# Nanobody variants against arsenate reductase

The target is arsenate reductase (glutaredoxin) from Gammaproteobacteria.

Target sequence: MWTIYYNGDCSKSRAAREFLISNGIEFTTVNYLEGMLTADDIQALYTLIGGDLDAMVRTGEDEFKVIEGSWHSLSAPEKFIFIAENPRVLQRPIVSNGKKAVIARPTADLIAALID

Starting nanobody, numbered sequentially along the chain: QVQLVETGGGLVQTGGSLRLSCKASGRTSSTYIYGWFRQAPGKERDFVAKIIVVIGLTTYADSVKGRFTISRDNASNMVYLLMNNLKPEDTAVYYCAADERFKVLATRAEDYQYWGQGTQVTVSS

Here is the predicted structure of the unmutated complex.
Amino acid sequence: MWTIYYNGDCSKSRAAREFLISNGIEFTTVNYLEGMLTADDIQALYTLIGGDLDAMVRTGEDEFKVIEGSWHSLSAPEKFIFIAENPRVLQRPIVSNGKKAVIARPTADLIAALID
Amino acid sequence: QVQLVETGGGLVQTGGSLRLSCKASGRTSSTYIYGWFRQAPGKERDFVAKIIVVIGLTTYADSVKGRFTISRDNASNMVYLLMNNLKPEDTAVYYCAADERFKVLATRAEDYQYWGQGTQVTVSS
Repeated sequence: MWTIYYNGDCSKSRAAREFLISNGIEFTTVNYLEGMLTADDIQALYTLIGGDLDAMVRTGEDEFKVIEGSWHSLSAPEKFIFIAENPRVLQRPIVSNGKKAVIARPTADLIAALID
Repeated sequence: QVQLVETGGGLVQTGGSLRLSCKASGRTSSTYIYGWFRQAPGKERDFVAKIIVVIGLTTYADSVKGRFTISRDNASNMVYLLMNNLKPEDTAVYYCAADERFKVLATRAEDYQYWGQGTQVTVSS
């Protein structure tokens, strides 16, 4: 089952959603700023993306700037908790086919890697 | 559950110093943030200071910067507030607070889940 982790105010999120629609892909939308993604959910995304936590954070957000100098000293579980509790720092959009996930930046064309 | 007990309040003259202590007990391993708040008569609880446990990062209200220092002893689960150069305006009940969430912008009382009973600090002229 395909899923998009989505922020409607983000042009890249809207482009990724249009990519899925134009390719006839059925998907579920997660409005992650409105929902409560858990640390376990963030860990699952980390695994599906292939294990790059630094790519999963938006370093320009106020919440990230607070802990920026200490980011590398946090353990991976602590980073999952941090992202879950400060969801604005989550890089978006994320598109998953259930087996793999991509961060569809800078372009939605990266979603093509999830198509068989 | 986390239980918090404050000690060290008292009467002190203007310009003096006090150190408040907060003993944390219970499920403290899941606590990410400790804070100090204060409440003057007829006022709401105002933010004083916080410490983010895992990284030791401290944040202070503008009114206390340079005068107050928050610290934590990991081994004893003690949280301290060293208050220097005290002023009559610092007179209040001081509360220790804690939260299990890693919300790094937590400076309002509603951001904290656990509270102590408070300790009175009175600064005389």

All structures and effects on binding described here are computed estimates that have not been tested experimentally.

## The CDR3 loop

The first variant changes binder phenylalanine 102 to leucine and alanine 109 to valine; checked in silico, it looks like an improvement on the starting design. Phe102 lies against target Ile81, Phe82 and Glu85. The smaller leucine keeps only the Phe82 contact, along with the backbone hydrogen bond to target Asn86, and neither residue at 109 engages the target consistently. These contacts do not explain the gain. Both changes are carried forward as the baseline.

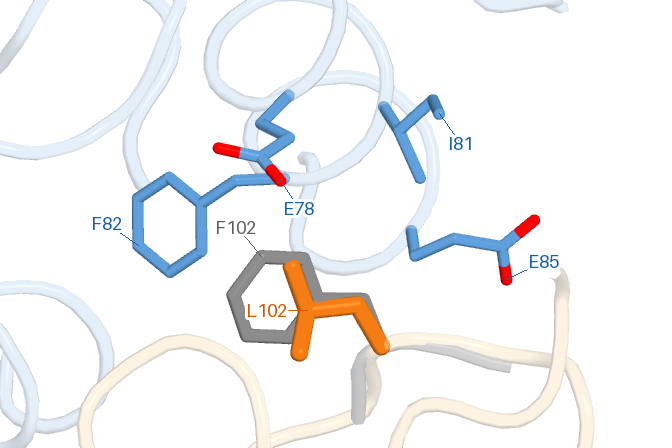
Phenylalanine 102 to leucine near target Ile81, Phe82 and Glu85, with the old side chain in gray, the new one in orange and target residues in blue. Here and below, any dashes link polar atoms that lie close in one sampled model; some don't hold up in repeat predictions, and the text doesn't count them.

For leucine 102 to phenylalanine with lysine 103 to leucine, the prediction is a probable loss in affinity. The ring regains target Ile81 and Glu85, while position 103 only grazes target Glu85 and Asn86 with either side chain. However, a backbone hydrogen bond that binder Val104 makes to target Asn86 in the baseline disappears. This loss, or the removal of a positive charge near a glutamate, may outweigh the recovered contacts. The baseline stands.

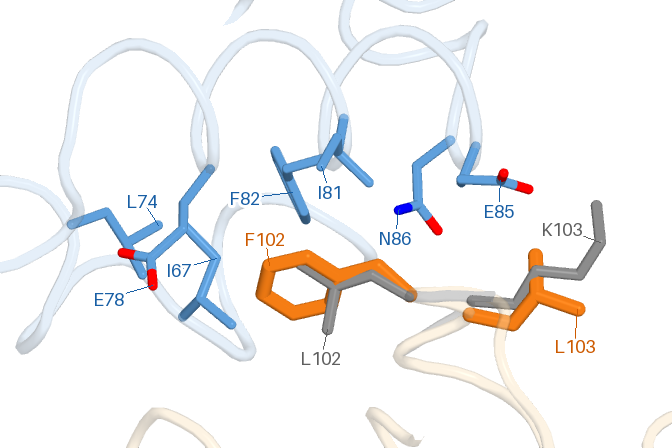
Leucine 102 to phenylalanine and lysine 103 to leucine, with target Ile81, Phe82, Glu85 and Asn86.

## Contacts from CDR2 and CDR3

With isoleucine 55 to methionine, arginine 101 to asparagine and lysine 103 to asparagine, predicted binding goes down sharply. In the baseline, Ile55 of CDR2 rests on target Ile67, Ser70 and Leu74, and Arg101 on target Glu85. The variant cannot be placed reliably, so its contacts are unknown. It removes two positive charges facing an acidic surface and swaps a branched side chain for a more flexible one, and any of these could contribute.

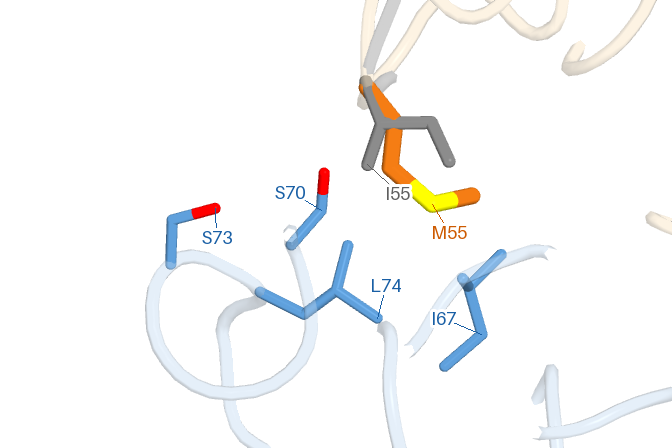
Isoleucine 55 to methionine, with target Ile67, Ser70 and Leu74.

Binding is next computed for lysine 103 to leucine with tyrosine 112 to phenylalanine, and the result is a loss relative to the baseline. Lys103 is only peripheral to target Glu85 and Asn86, Tyr112 has no regular contact, and the variant's position on the target is uncertain. Both variants containing Leu103 fare worse, which suggests that the lysine matters more than its light contact implies, although neither isolates it.

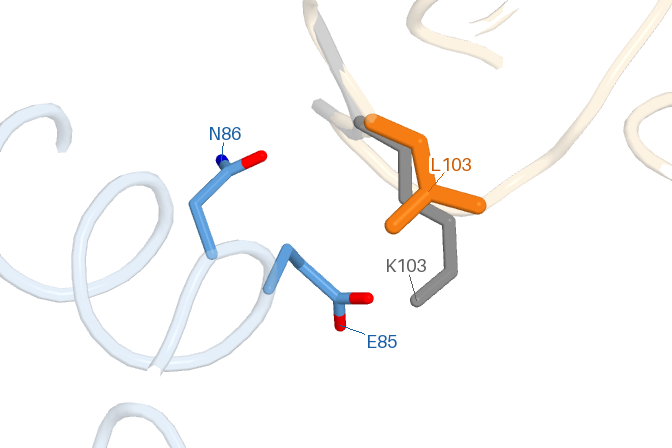
Lysine 103 to leucine, with target Glu85 and Asn86.

Grafting threonine 31 to valine, leucine 57 to alanine and leucine 102 to phenylalanine onto the baseline improves its predicted grip on the target. Phe102 again spans target Ile81, Phe82 and Glu85 and keeps its backbone bond to Asn86, this time with binder Lys103 in place. Ala57 retains only a trace of the leucine's contact with target Val66, and position 31 in CDR1 stays off the interface. The broader reach of the ring is a plausible contributor, but the credit cannot be divided. All three changes join Val109 in the new baseline.

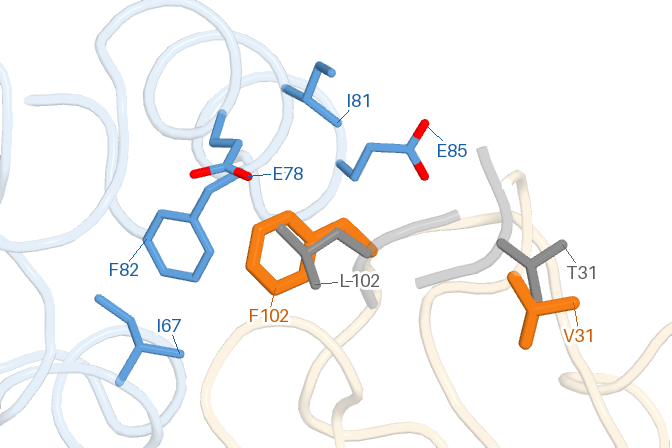
Leucine 102 to phenylalanine and threonine 31 to valine, with target Ile81, Phe82 and Glu85.

## CDR2 and the surface around target Val66

Checked in silico, isoleucine 52 to glutamate looks like a major downgrade. Ile52 just brushes target Val66, yet this single change leaves no dependable model of the complex. A carboxylate is probably unwelcome beside a nonpolar residue on a face that already carries target Asp62 and Glu63. The isoleucine may also help to support the binder's own loops.

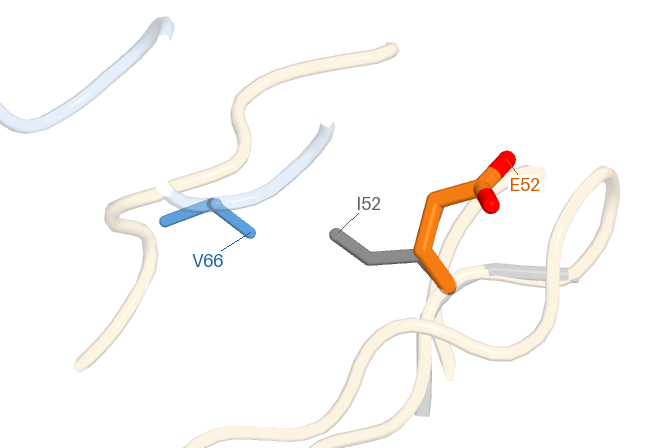
Isoleucine 52 to glutamate, with target Val66.

For isoleucine 55 to tyrosine, the prediction is a probable large loss in affinity. The isoleucine fits against target Ile67, Ser70 and Leu74, whereas the tyrosine variant has no well-defined placement. Together with the earlier methionine variant, this suggests that the patch suits a compact, branched side chain better than a longer one.

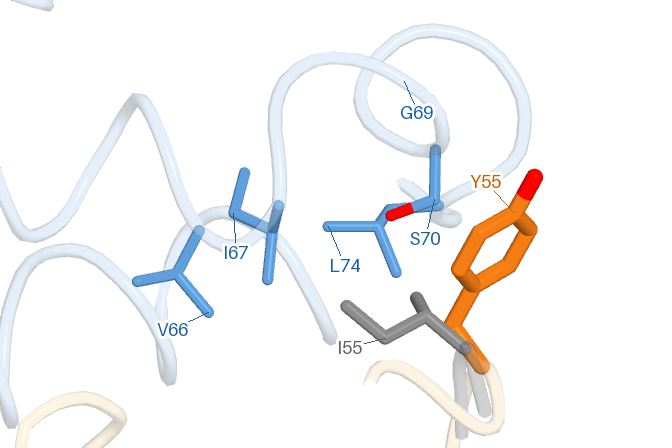
Isoleucine 55 to tyrosine, with target Val66, Ile67, Ser70 and Leu74.

With isoleucine 52 to serine, valine 54 to isoleucine and valine 104 to alanine, predicted binding goes down. Ser52 gives up the light contact with target Val66, and position 54 shifts from target Leu74 to Glu78, a poorer partner for a hydrocarbon. Ala104 keeps the valine's neighbors, target Glu63, Val66 and Phe82, and the backbone bond to Asn86, but offers less surface. A cumulative loss of nonpolar packing is a reasonable inference, and the baseline is retained.

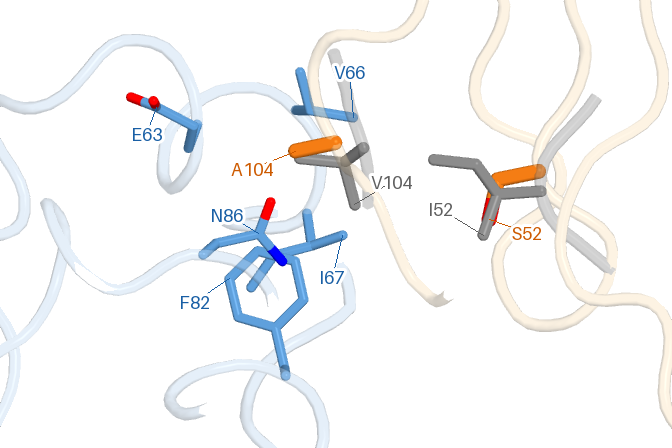
Valine 104 to alanine and isoleucine 52 to serine, with target Glu63, Val66, Phe82 and Asn86.

## CDR3 and the surface around target Phe82

Binding is computed for phenylalanine 102 to lysine, and the result is a large loss relative to the baseline. The ring covers target Ile81 and Phe82 as well as Glu85; with lysine, the arrangement of the complex is unresolved. Although a positive charge might seem suited to the glutamate, the position appears to need hydrophobic bulk, which both phenylalanine and leucine supply.

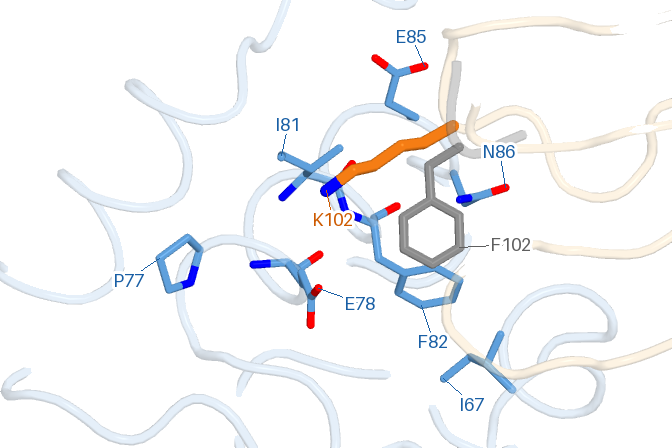
Phenylalanine 102 to lysine, laid onto the earlier design's pose, with target Ile81, Phe82, Glu85 and Asn86.

Grafting arginine 101 to lysine and valine 104 to arginine onto the baseline greatly loosens its predicted grip. No trustworthy placement emerges. Lysine preserves the charge that Arg101 presents to target Glu85, making Arg104 the more drastic change. It puts a long, charged side chain where valine nestles among target Glu63, Val66 and Phe82. Crowding there is a likely cause, though the two changes are not separated.

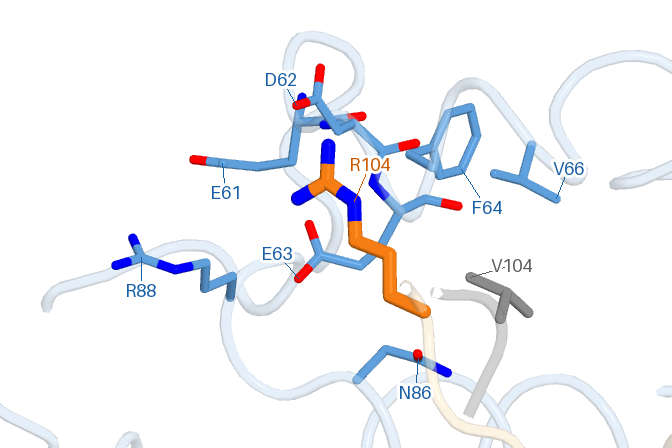
Valine 104 to arginine, laid onto the earlier design's pose, with target Glu63, Val66 and Asn86.

Checked in silico, the combination of tyrosine 32 to phenylalanine, arginine 101 to lysine and phenylalanine 102 to alanine looks like a severe downgrade. In the baseline these residues meet one target helix: Tyr32 at Ile81, Arg101 at Glu85, and Phe102 at both of these and Phe82. The variant has no credible bound orientation. Removing the ring at 102 plausibly strips away much of the hydrophobic contact, but the two conservative changes may also contribute.

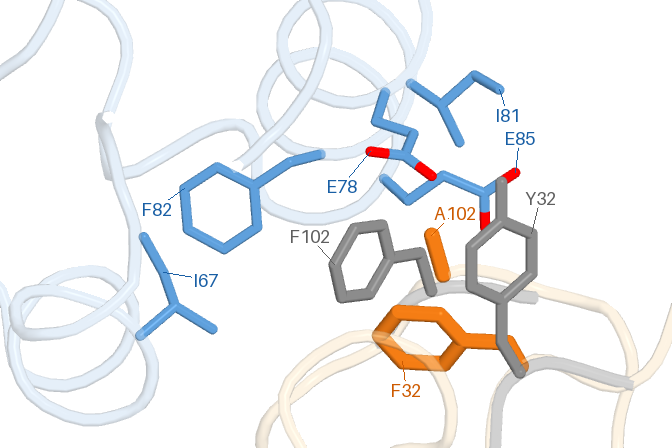
Phenylalanine 102 to alanine and tyrosine 32 to phenylalanine, laid onto the earlier design's pose, with target Ile81, Phe82 and Glu85.

## The edge at target Leu74 and Glu78

For valine 54 to leucine, arginine 101 to isoleucine and lysine 103 to glutamine, the prediction is a probable loss in affinity. Leu54 keeps target Leu74 and extends to Glu78. Ile101 still lies against target Glu85, so arginine is not essential for that contact, while Gln103 skims only target Asn86. The loss of two positive charges near Glu85 may be responsible, as may the extra hydrocarbon beside Glu78.

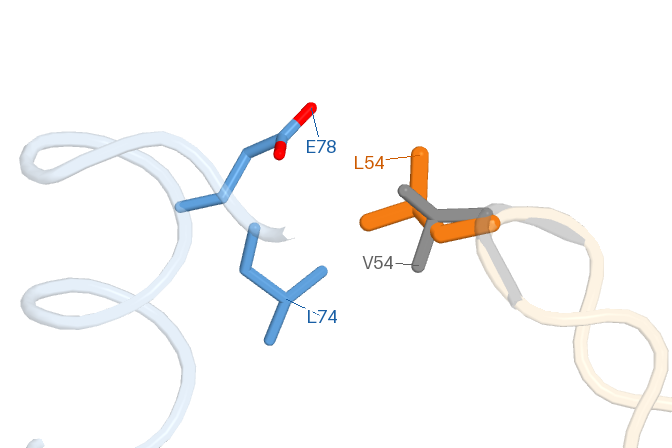
Valine 54 to leucine, with target Leu74 and Glu78.

With valine 54 to tyrosine alone, predicted binding goes down. The valine's contact with target Leu74 is lost, and the ring makes only a glancing approach to Glu78. Isoleucine, leucine and tyrosine at this position all reach toward Glu78 and all occur in poorer variants, so valine appears to be well sized for the site. The baseline keeps it.

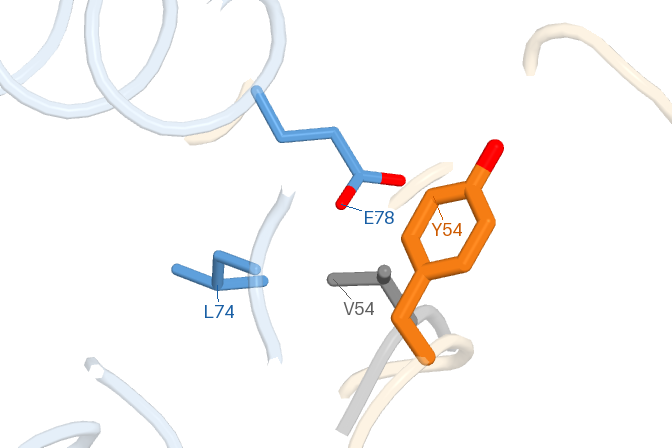
Valine 54 to tyrosine, with target Leu74 and Glu78.

## Along CDR3 and its supports

Binding is computed for arginine 101 to serine with valine 104 to tyrosine, and the result falls far below the baseline. The variant cannot be positioned with any certainty. Serine lacks the arginine's reach and charge toward target Glu85, and tyrosine may be too large for the space between target Glu63, Val66 and Phe82. This would agree with the arginine result at 104, although both variants also alter 101.

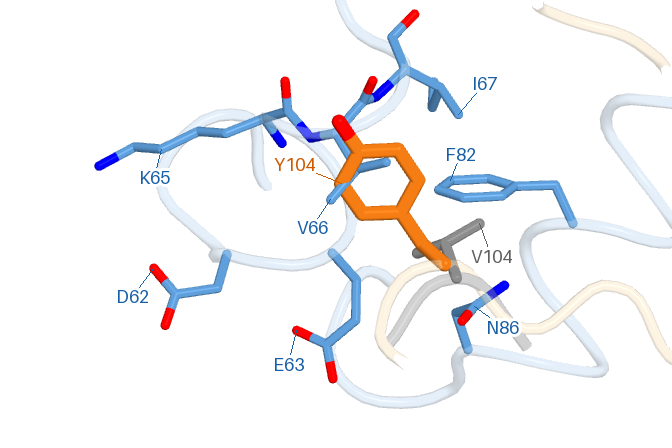
Valine 104 to tyrosine, laid onto the earlier design's pose, with target Glu63, Val66, Phe82 and Asn86.

Grafting aspartate 99 to serine onto the baseline improves its predicted grip on the target. Neither side chain makes a lasting contact, so direct packing does not account for the gain. Removing a negative charge may reduce repulsion from the acidic target surface, or it may help CDR3 adopt its bound shape. Ser99 is carried forward in the new baseline.

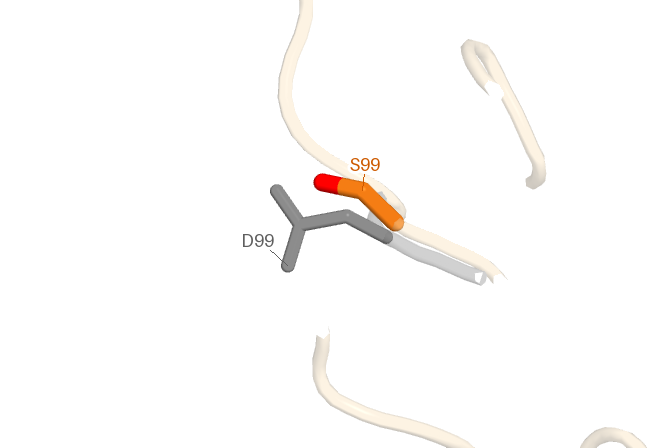
Aspartate 99 to serine, with no target residue close enough to be drawn.

Checked in silico, arginine 101 to glutamine with phenylalanine 102 to tyrosine looks like a major downgrade. No reliable complex is obtained. Glutamine removes the charge next to target Glu85, and tyrosine adds a hydroxyl to the ring that lies on target Ile81 and Phe82. Burying that polar group without a partner could be costly, but its effect is not isolated.

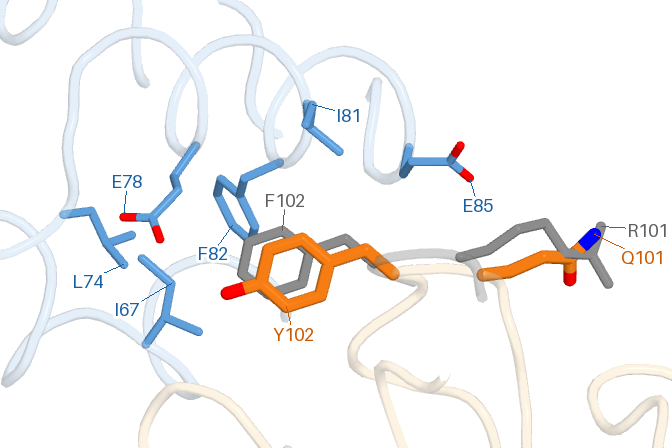
Phenylalanine 102 to tyrosine and arginine 101 to glutamine, with target Ile81, Phe82 and Glu85.

For isoleucine 52 to leucine, phenylalanine 102 to glycine and leucine 105 to isoleucine, the prediction is a probable large loss in affinity. The binding geometry is undetermined. The two isomer swaps reshape side chains near target Val66 and Glu63, respectively. Glycine is the likelier cause, since it removes the ring altogether and adds flexibility where the backbone bonds to target Asn86. The baseline is unchanged.

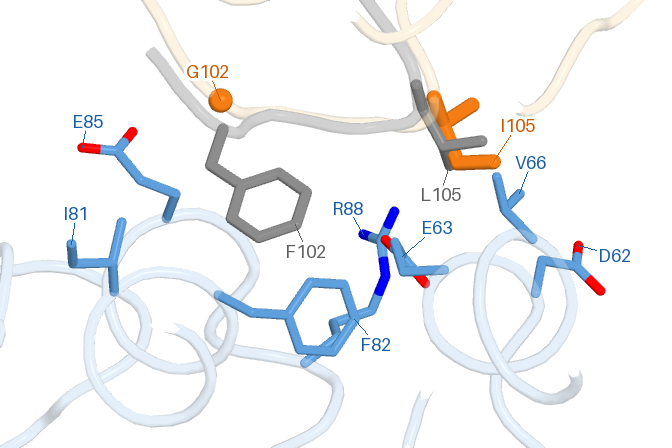
Phenylalanine 102 to glycine and leucine 105 to isoleucine, with target Glu63, Ile81, Phe82 and Glu85.

## The resulting design

The best design carries threonine 31 to valine, leucine 57 to alanine, aspartate 99 to serine and alanine 109 to valine. It is predicted to bind far better than the starting nanobody, and its interface is modeled with confidence.

Final sequence: QVQLVETGGGLVQTGGSLRLSCKASGRTSSVYIYGWFRQAPGKERDFVAKIIVVIGATTYADSVKGRFTISRDNASNMVYLLMNNLKPEDTAVYYCAASERFKVLATRVEDYQYWGQGTQVTVSS

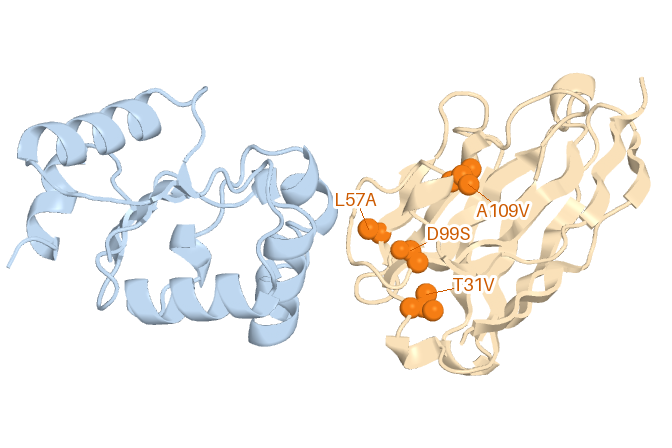
The whole final complex, with the target in pale blue, the binder in pale orange and side chains that differ from the start as orange spheres.

## What the target favors

The predictions favor a hydrophobic core supplied by CDR3. Binder position 102 needs a sizable nonpolar side chain against target Phe82: leucine serves, while phenylalanine also covers Ile81 and Glu85. A compact valine suits 104, among target Glu63, Val66 and Phe82, and the backbones of 102 and 104 both hydrogen bond to target Asn86. Binder Leu105 adds contact with target Glu63. In CDR2, the favored residues are branched and aliphatic, with Val54 on target Leu74 and Ile55 on target Ile67 and Ser70.

Positive charge at binder 101 and 103, near target Glu85, appears worth keeping, though neither position is changed alone and lysine is not shown to substitute for Arg101. The predictions argue against glutamate at 52, tyrosine at 54 or 55 and lysine at 102, and less directly against very small residues at 102 or bulky ones at 104. None of the retained changes forms a firm target contact, so the favored approach is to preserve the central side chains and adjust their surroundings, as with serine in place of aspartate at 99.